User: The target is the copper resistance protein NlpE N-terminal domain-containing protein from Dyadobacter.

Target sequence: MKFTRFLILMTLTFASVMATSSSPDPVTYVSASPCDAVARHYLDIPKDLDCEMIKWRLSLHKDPRNQSPTRFELTYTYGMTKPGTEGFMNGGFTKALKGQWSSTKSTAPSAGTDVYKLTPDSGKGSISFLKLDENVLHLLDLKGNLMIGNAGYSYTLNKQ

Starting binder: MTEEQKEKIKKRWKKHQEKYKIVSGGKLSDEQIETILYSSTVFKPPLEGIDLTIEELYKLIKE

Modelled complex:
């Protein structure tokens, strides 16, 4: 009697560990973009704040059983750059957004191309990216157009 | 830099250039696409294990 219950508990415990270990790592994309007005709107960055660069870190989770989108985590750091480095004066400001994401097909201008849409838990406005390929996302403005950076910074997010 | 490394960089550049032309529906000029690519982290050094300056990348792409 005790051995049978112990064996079942060991099996259930092992199955639980295997179930938790079956969660895939998220797919992570990173970028260093300008601080343009649309990006400030998306990320709630004050219009009057001195800002040259936003570093983005976007993690996308999927259900391992059916590969459907689930959660996203977006961490971003912004501010004035520290010359001669890849970093920020005074470390910059770091914030995060969390929520759900989805993937749909674009109807225009690039019909049939995937669009990733982030829907923050906060109820703030959505943030959308065009998926160029498995390794590259590109931030879209509120009209669905590709955002264009400058000589130093772009709105491409690249898979780690 | 080896010829193999050069060809991998050129191939990557052309692939992204063509992707941006297609996905923009022709709304991006060649100059706008170049701006995107030169500032993209995909083309920041090290590329294929090589530290290229923006000038060296430009010369390689224009060969």
């Amino acid at each position: 009697m005790k051995f049978t219950r112990f064996l079942i508990l060991m099996t259930l415990t092992f199955a639980s560990v295997m179930a938790t270990s079956s969660s895939p790592d998220p797919v992570t994309y990173v970028s260093a973009s300008p601080c343009d007005a649309v990006a400030r709107h998306y990320l709630d960055i004050p219009k009057d704040l001195d800002c040259e660069m936003i570093k983005w870190r976007l993690s996308l989770h999927k259900d391992p059983r059916n590969q459907s989108p689930t959660r996203f985590e977006l961490t971003y750091t912004y501010g004035m750059t520290k010359p001669g480095t890849e970093g920020f004066m005074n470390g910059g400001f770091t914030k995060a957004l969390k929520g759900q994401w989805s993937s749909t097909k674009s109807t225009a201008p690039s019909a049939g191309t995937d669009v990733y849409k982030l829907t923050p838990d906060s109820g703030k406005g959505s943030i959308s990216f065009l998926k160029l390929d498995e390794n590259v996302l590109h931030l879209l403005d509120l009209k669905g157009n590709l955002m264009i950076g400058n000589a130093g910074y772009s709105y491409t997010l690249n898979k780690q | 830099m080896t010829e193999e490394q050069k060809e991998k960089i050129k191939k990557r550049w052309k692939k992204h250039q063509e992707k941006y032309k297609i996905v923009s529906g022709g709304k991006l000029s060649d100059e706008q696409i170049e701006t995107i690519l030169y500032s993209s982290t995909v083309f920041k050094p090290p590329l294929e294990g090589i530290d290229l300056t923006i000038e060296e990348l430009y010369k390689l792409i224009k060969e």

Expert: Every structure and outcome here is a computed prediction, with no experimental confirmation.

User: What do the binder edits H16Y, K44R and I54M do?

Expert: Together they are predicted to be strongly beneficial, giving the new working design. Binder His16 only grazes target Asp133 and Val136, whereas the longer Tyr16 packs against both and hydrogen-bonds to Asp133. Binder Lys15 also gains a salt bridge to that aspartate. Contacts at positions 44 and 54 hardly change, though no edit is tested alone.

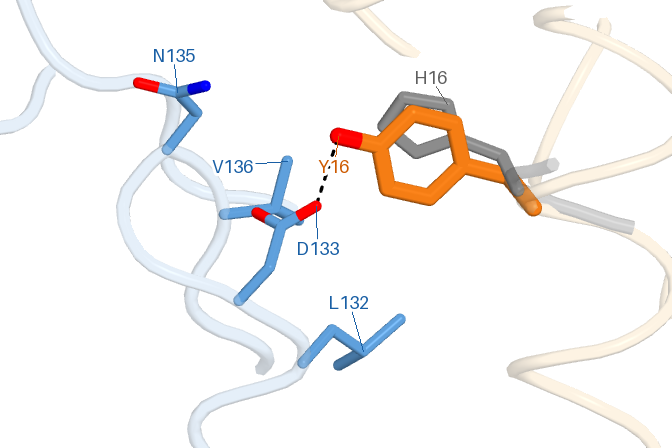
H16Y near target Asp133 and Val136, with the old side chain gray, the new one orange and target residues blue. In every panel, a dashed line is a polar contact in that particular model; some don't hold up in repeat predictions, and the text doesn't count them.

User: What about L28Q, S40E and R44N?

Expert: This trial is predicted to be strongly deleterious. Binder Gln28 trades leucine's packing on target Ile148 for contacts with Asn145 and Leu146, and binder Glu40 hydrogen-bonds to target Ser154 as well as Thr156. However, the binder shifts, and its Lys15 and Tyr16 lose their hold on target Asp133, which may outweigh the new bonds.

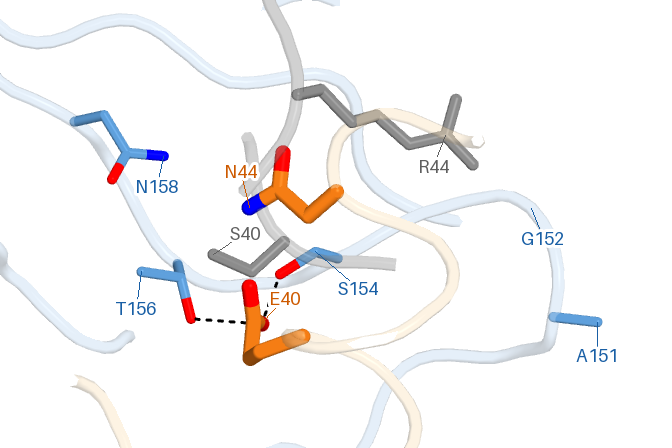
S40E and R44N near target Ser154, Thr156 and Asn158.

User: And L28K, S40E and R44H?

Expert: These are also predicted to be strongly deleterious. No reliable binding arrangement emerges, so the new contacts are unknown. Both this trial and the previous one replace the binder's hydrophobic Leu28, small Ser40 and Arg44, leaving the cause unresolved.

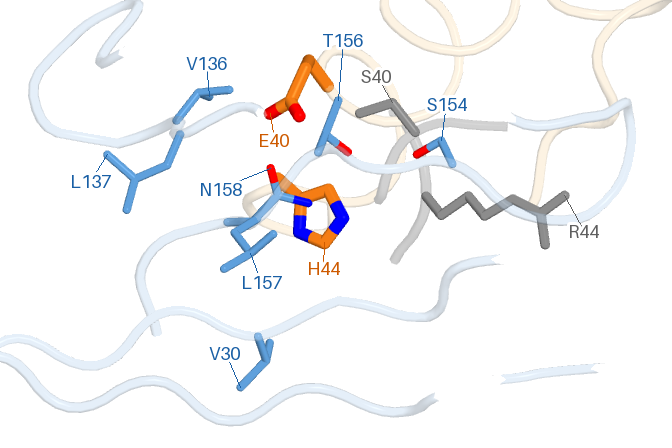
S40E and R44H laid onto the earlier pose, near target Thr156 and Asn158.

User: How do K27E, L28M, I36M and V42I fare?

Expert: The predicted effect is strongly deleterious, and the binder cannot be placed with confidence. In the working design, Leu28 and Ile36 meet target Ile148, while binder Val42 meets target Asn158. Their replacements remain hydrophobic, so shape may matter, although the charge reversal at position 27 could contribute.

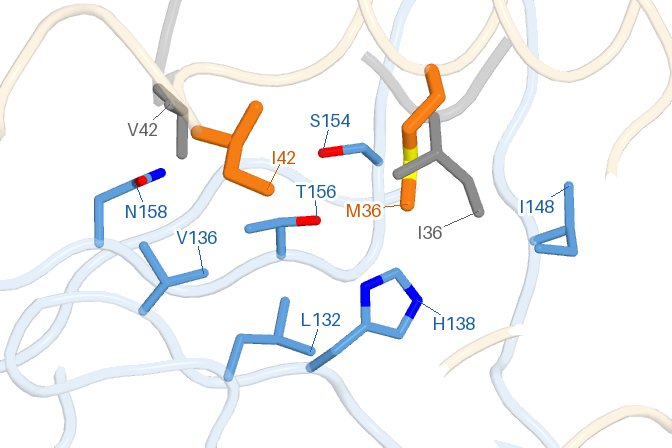
I36M and V42I near target His138, Ile148 and Asn158.

User: What happens with W13F, K19L, I22K and S39A?

Expert: They are predicted to be beneficial, and all join the working design. In the binder's second helix, Ala39 gives up serine's hydrogen bond to the target Asn150 backbone but packs against Tyr153 and Ser154. Binder Leu19 loses lysine's bond to the target Leu132 backbone, while positions 13 and 22 make little or no contact. Elsewhere, binder Leu28 gains target Leu146, and binder Met54 reaches target Ala151 and Gly152. Better packing may repay the lost bonds.

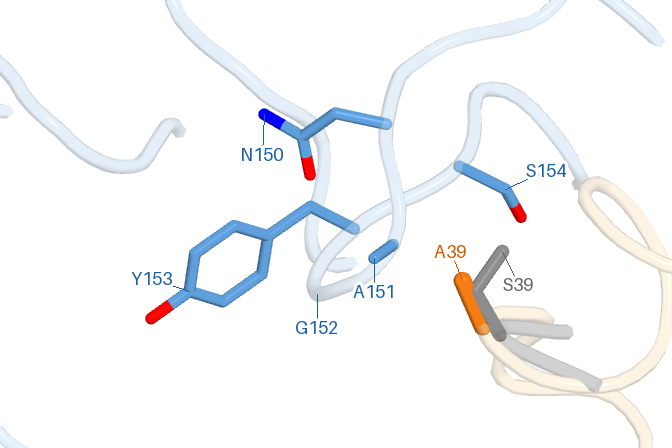
S39A near target Asn150, Tyr153 and Ser154.

User: What about Y20H, S24L and M54T?

Expert: This set is predicted to be strongly deleterious, with no dependable placement. Binder Tyr20 normally rests against target Leu132 and hydrogen-bonds to His138. A shorter histidine may not span that gap, but the added bulk at position 24 could also interfere.

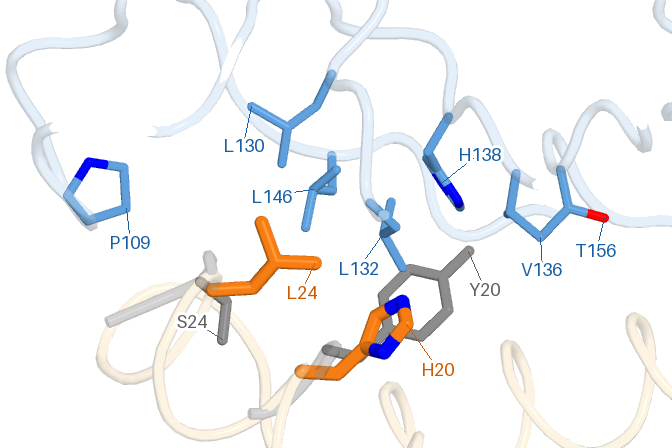
Y20H and S24L laid onto the earlier pose, near target Leu132, His138 and Leu146.

User: And R12H with K15R?

Expert: The pair is predicted to be neutral, so the working design stands. Binder Arg15 keeps lysine's salt bridge to target Asp133, suggesting that either positive side chain serves. Position 12 has no lasting contact before or after.

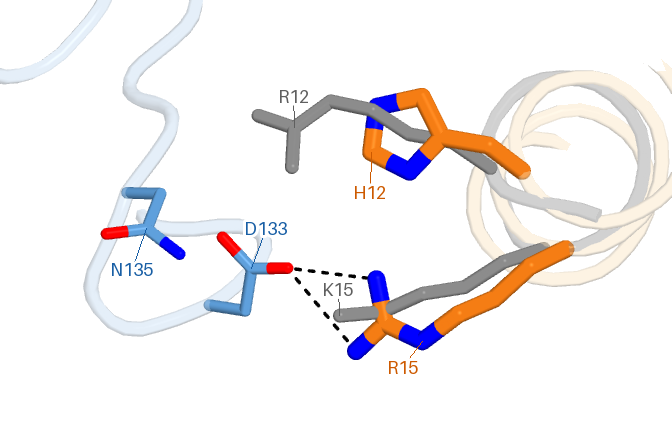
K15R and R12H near target Asp133 and Asn135.

User: What do L28Y, I36Y and T41F do?

Expert: They are predicted to be strongly deleterious. Binder Tyr36 keeps target Ile148 and reaches Gly149, but loses isoleucine's packing on His138 and its backbone bond to Ser154. Binder Tyr28 retains its packing and adds a bond to the target Leu146 backbone, while position 41 stays unengaged. An aromatic ring may fit poorly at 36.

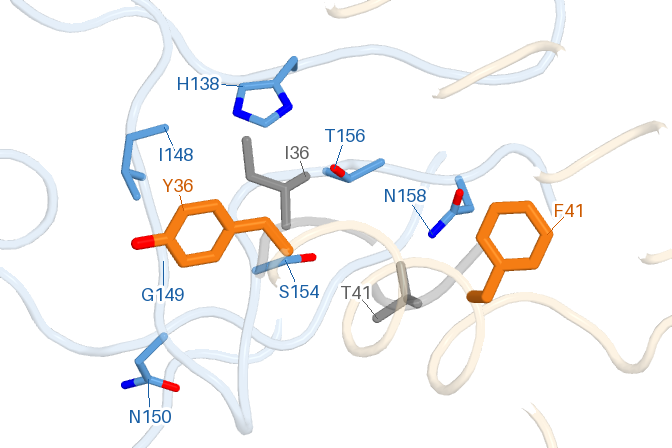
I36Y and T41F near target His138, Ile148 and Gly149.

User: How about A39S and M54T?

Expert: The prediction is neutral, and neither is kept. Binder Ser39 regains its bond to the target Asn150 backbone, while binder Thr54 loses methionine's packing on target Ala151 and Gly152. These changes may cancel, or each may matter little.

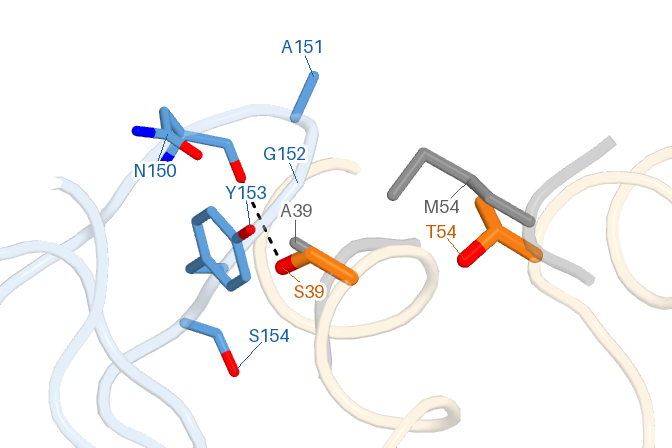
A39S and M54T beside the target loop from Asn150 to Ser154.

User: And S24G, V42K and M54Q?

Expert: This combination is predicted to be deleterious. Binder Gly24 loses serine's faint contacts, Lys42 gives up valine's packing on target Asn158, and binder Gln54 retains only target Ala151. Binder Tyr16 also switches its hydrogen bond from target Asp133 to Asn158. Glycine might loosen the first helix, but its effect is not isolated.

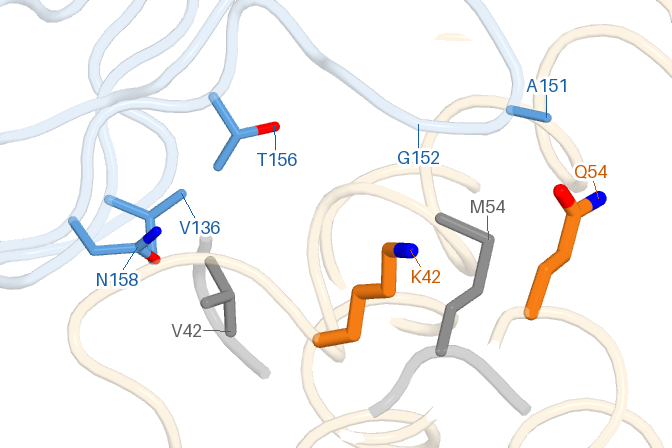
M54Q and V42K near target Ala151, Gly152 and Asn158.

User: What comes of K27R with A39F?

Expert: These edits are predicted to be deleterious. Binder Arg27 gains a hydrogen bond to target Asn145. Binder Phe39, however, leaves target Tyr153 and Ser154 for Ala151 and Gly152, which binder Met54 no longer touches. The ring may be too large for alanine's niche.

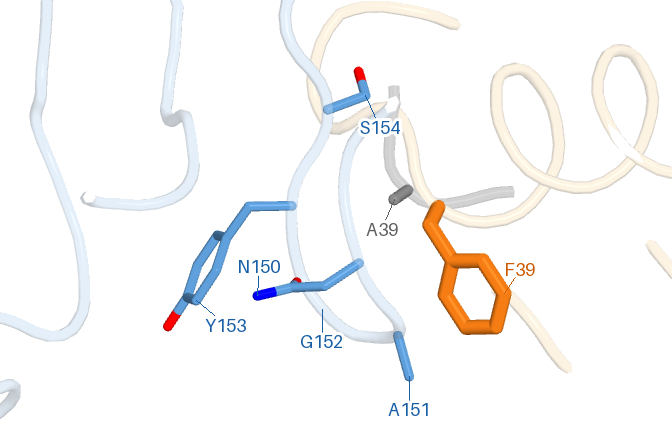
A39F near target Ala151, Gly152 and Tyr153.

User: What about Y20Q, Q32Y, T35Y and A39L?

Expert: A strongly deleterious effect is predicted, without a trustworthy pose. The binder loses the Tyr20 ring that meets target Leu132 and His138, and gains bulk facing the target loop around Ile148 and Tyr153. Either could be responsible.

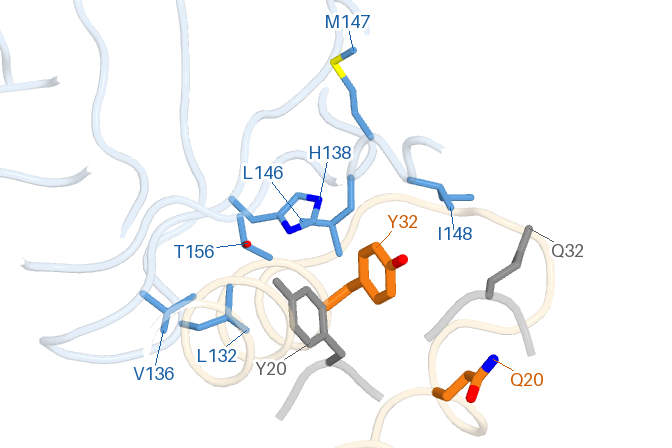
Y20Q and Q32Y laid onto the earlier pose, near target Leu132, His138 and Ile148.

User: And T35I with M54Q?

Expert: They are predicted to be neutral and are not carried forward. Binder Ile35 packs against target Ile148 and Asn150, which threonine only brushes. Binder Gln54 exchanges methionine's packing for a bond to the target Ala151 backbone. Both positions seem to allow some variety.

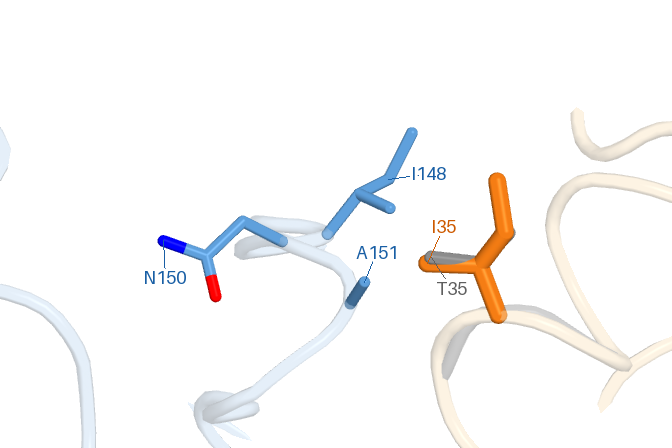
T35I near target Ile148, Asn150 and Ala151.

User: How do K15R and A39Y fare?

Expert: The pair is predicted to be strongly deleterious. Binder Arg15 preserves the salt bridge, but Tyr39 moves from target Tyr153 and Ser154 to Gly149, Asn150 and Ala151. Binder Leu28 and Gln32 both lose target Ile148. Since K15R also appears in a neutral trial, bulk at 39 is the likelier cause.

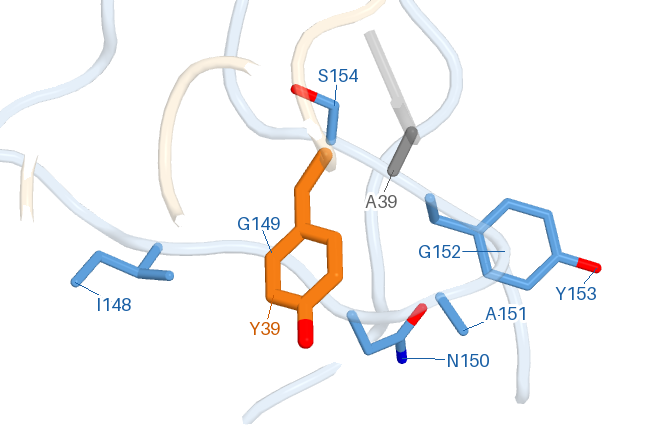
A39Y beside the target loop from Ile148 to Ser154.

User: What do Q32N and P45A do?

Expert: They are predicted to be strongly beneficial and enter the working design. Binder Asn32 packs against target Ile148 just as glutamine does, and position 45 has no steady contact either way, so the local contacts do not explain the gain. Elsewhere, binder Arg12 and Arg44 engage target Asn158, binder Thr35 meets target Asn150, and binder Met54 loses its packing. Removing proline may let the second helix settle better, though the edits are not separated.

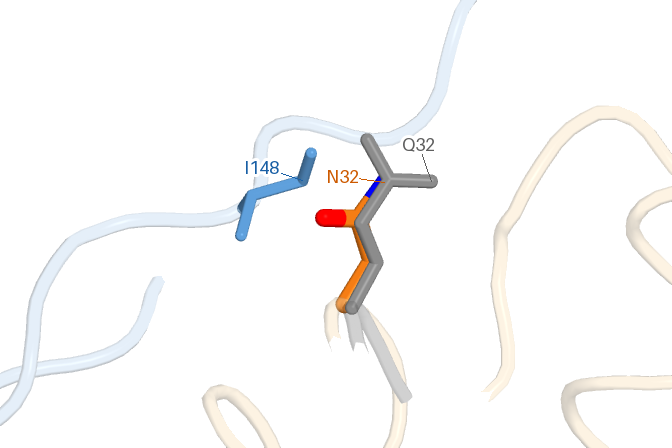
Q32N beside target Ile148.

User: What about T35I, A39S and V42G?

Expert: This trial is predicted to be strongly deleterious. Binder Ser39 adds bonds to the target backbone, but Ile35 lacks threonine's contact with target Ile148. Binder Arg12 loses target Asn158, and binder Phe43 leaves target Val30 and Ser31. T35I and A39S appear in neutral trials on the previous working design, so helix loosening by Gly42 is plausible but unproven.

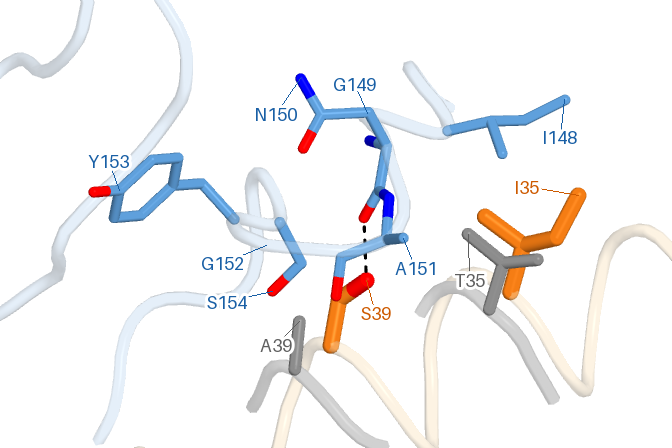
A39S and T35I near target Ile148, Asn150 and Tyr153.

User: And L28A, T35L, I36V and S40G?

Expert: Together they are predicted to be strongly deleterious. Binder Ala28 no longer reaches target Leu146 or Ile148, binder Val36 only skims target His138, and binder Gly40 loses target Thr156. Binder Leu35 also makes just glancing contact. The mostly smaller side chains probably leave the interface underfilled.

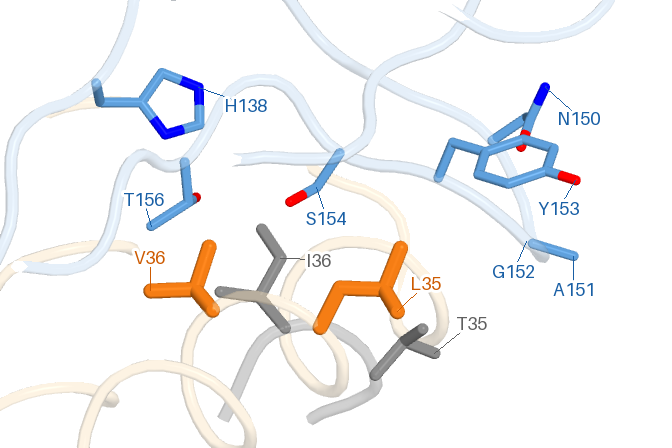
I36V and T35L near target His138 and Asn150, with the old binder laid onto the new pose.

User: Which design is best overall, and what does this target want?

Expert: The best carries W13F, H16Y, K19L, I22K, Q32N, S39A, K44R, P45A and I54M, together predicted to be strongly beneficial relative to the start.

Final binder: MTEEQKEKIKKRFKKYQELYKKVSGGKLSDENIETILYASTVFRAPLEGIDLTMEELYKLIKE

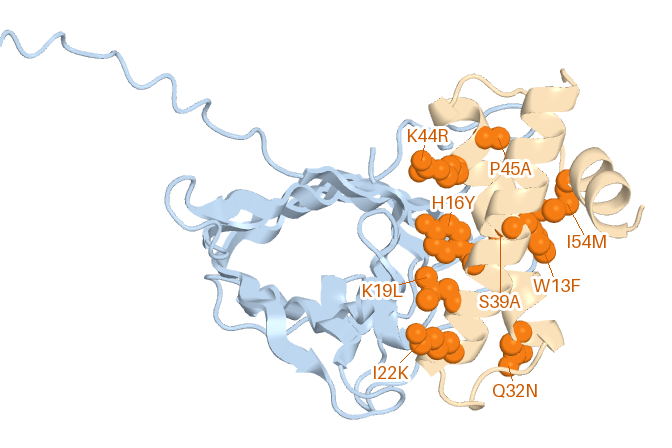
The final complex, with the target pale blue, the binder pale orange and side chains that differ from the start as orange spheres.

In the binder's first helix, the predictions favor a positive residue at 15 and tyrosine at 16 facing target Asp133, plus tyrosine at 20 against target Leu132 and His138. They favor medium-sized aliphatic side chains, binder Leu28 and Ile36, around target Ile148.

In the second helix, they favor alanine or possibly serine at 39 against target Tyr153, and serine at 40 beside target Thr156. Binder Phe43 covers target Val30 to Ala32, while binder Arg12 and Arg44 engage target Asn158 in a design with Asn32 and no proline at 45.

The predictions disfavor bulk at 39, an aromatic ring at 36, glutamate at 40, replacing Tyr20, trimming Leu28 and Ile36, and adding glycine to the helices. Each preference is inferred from edits made in combination.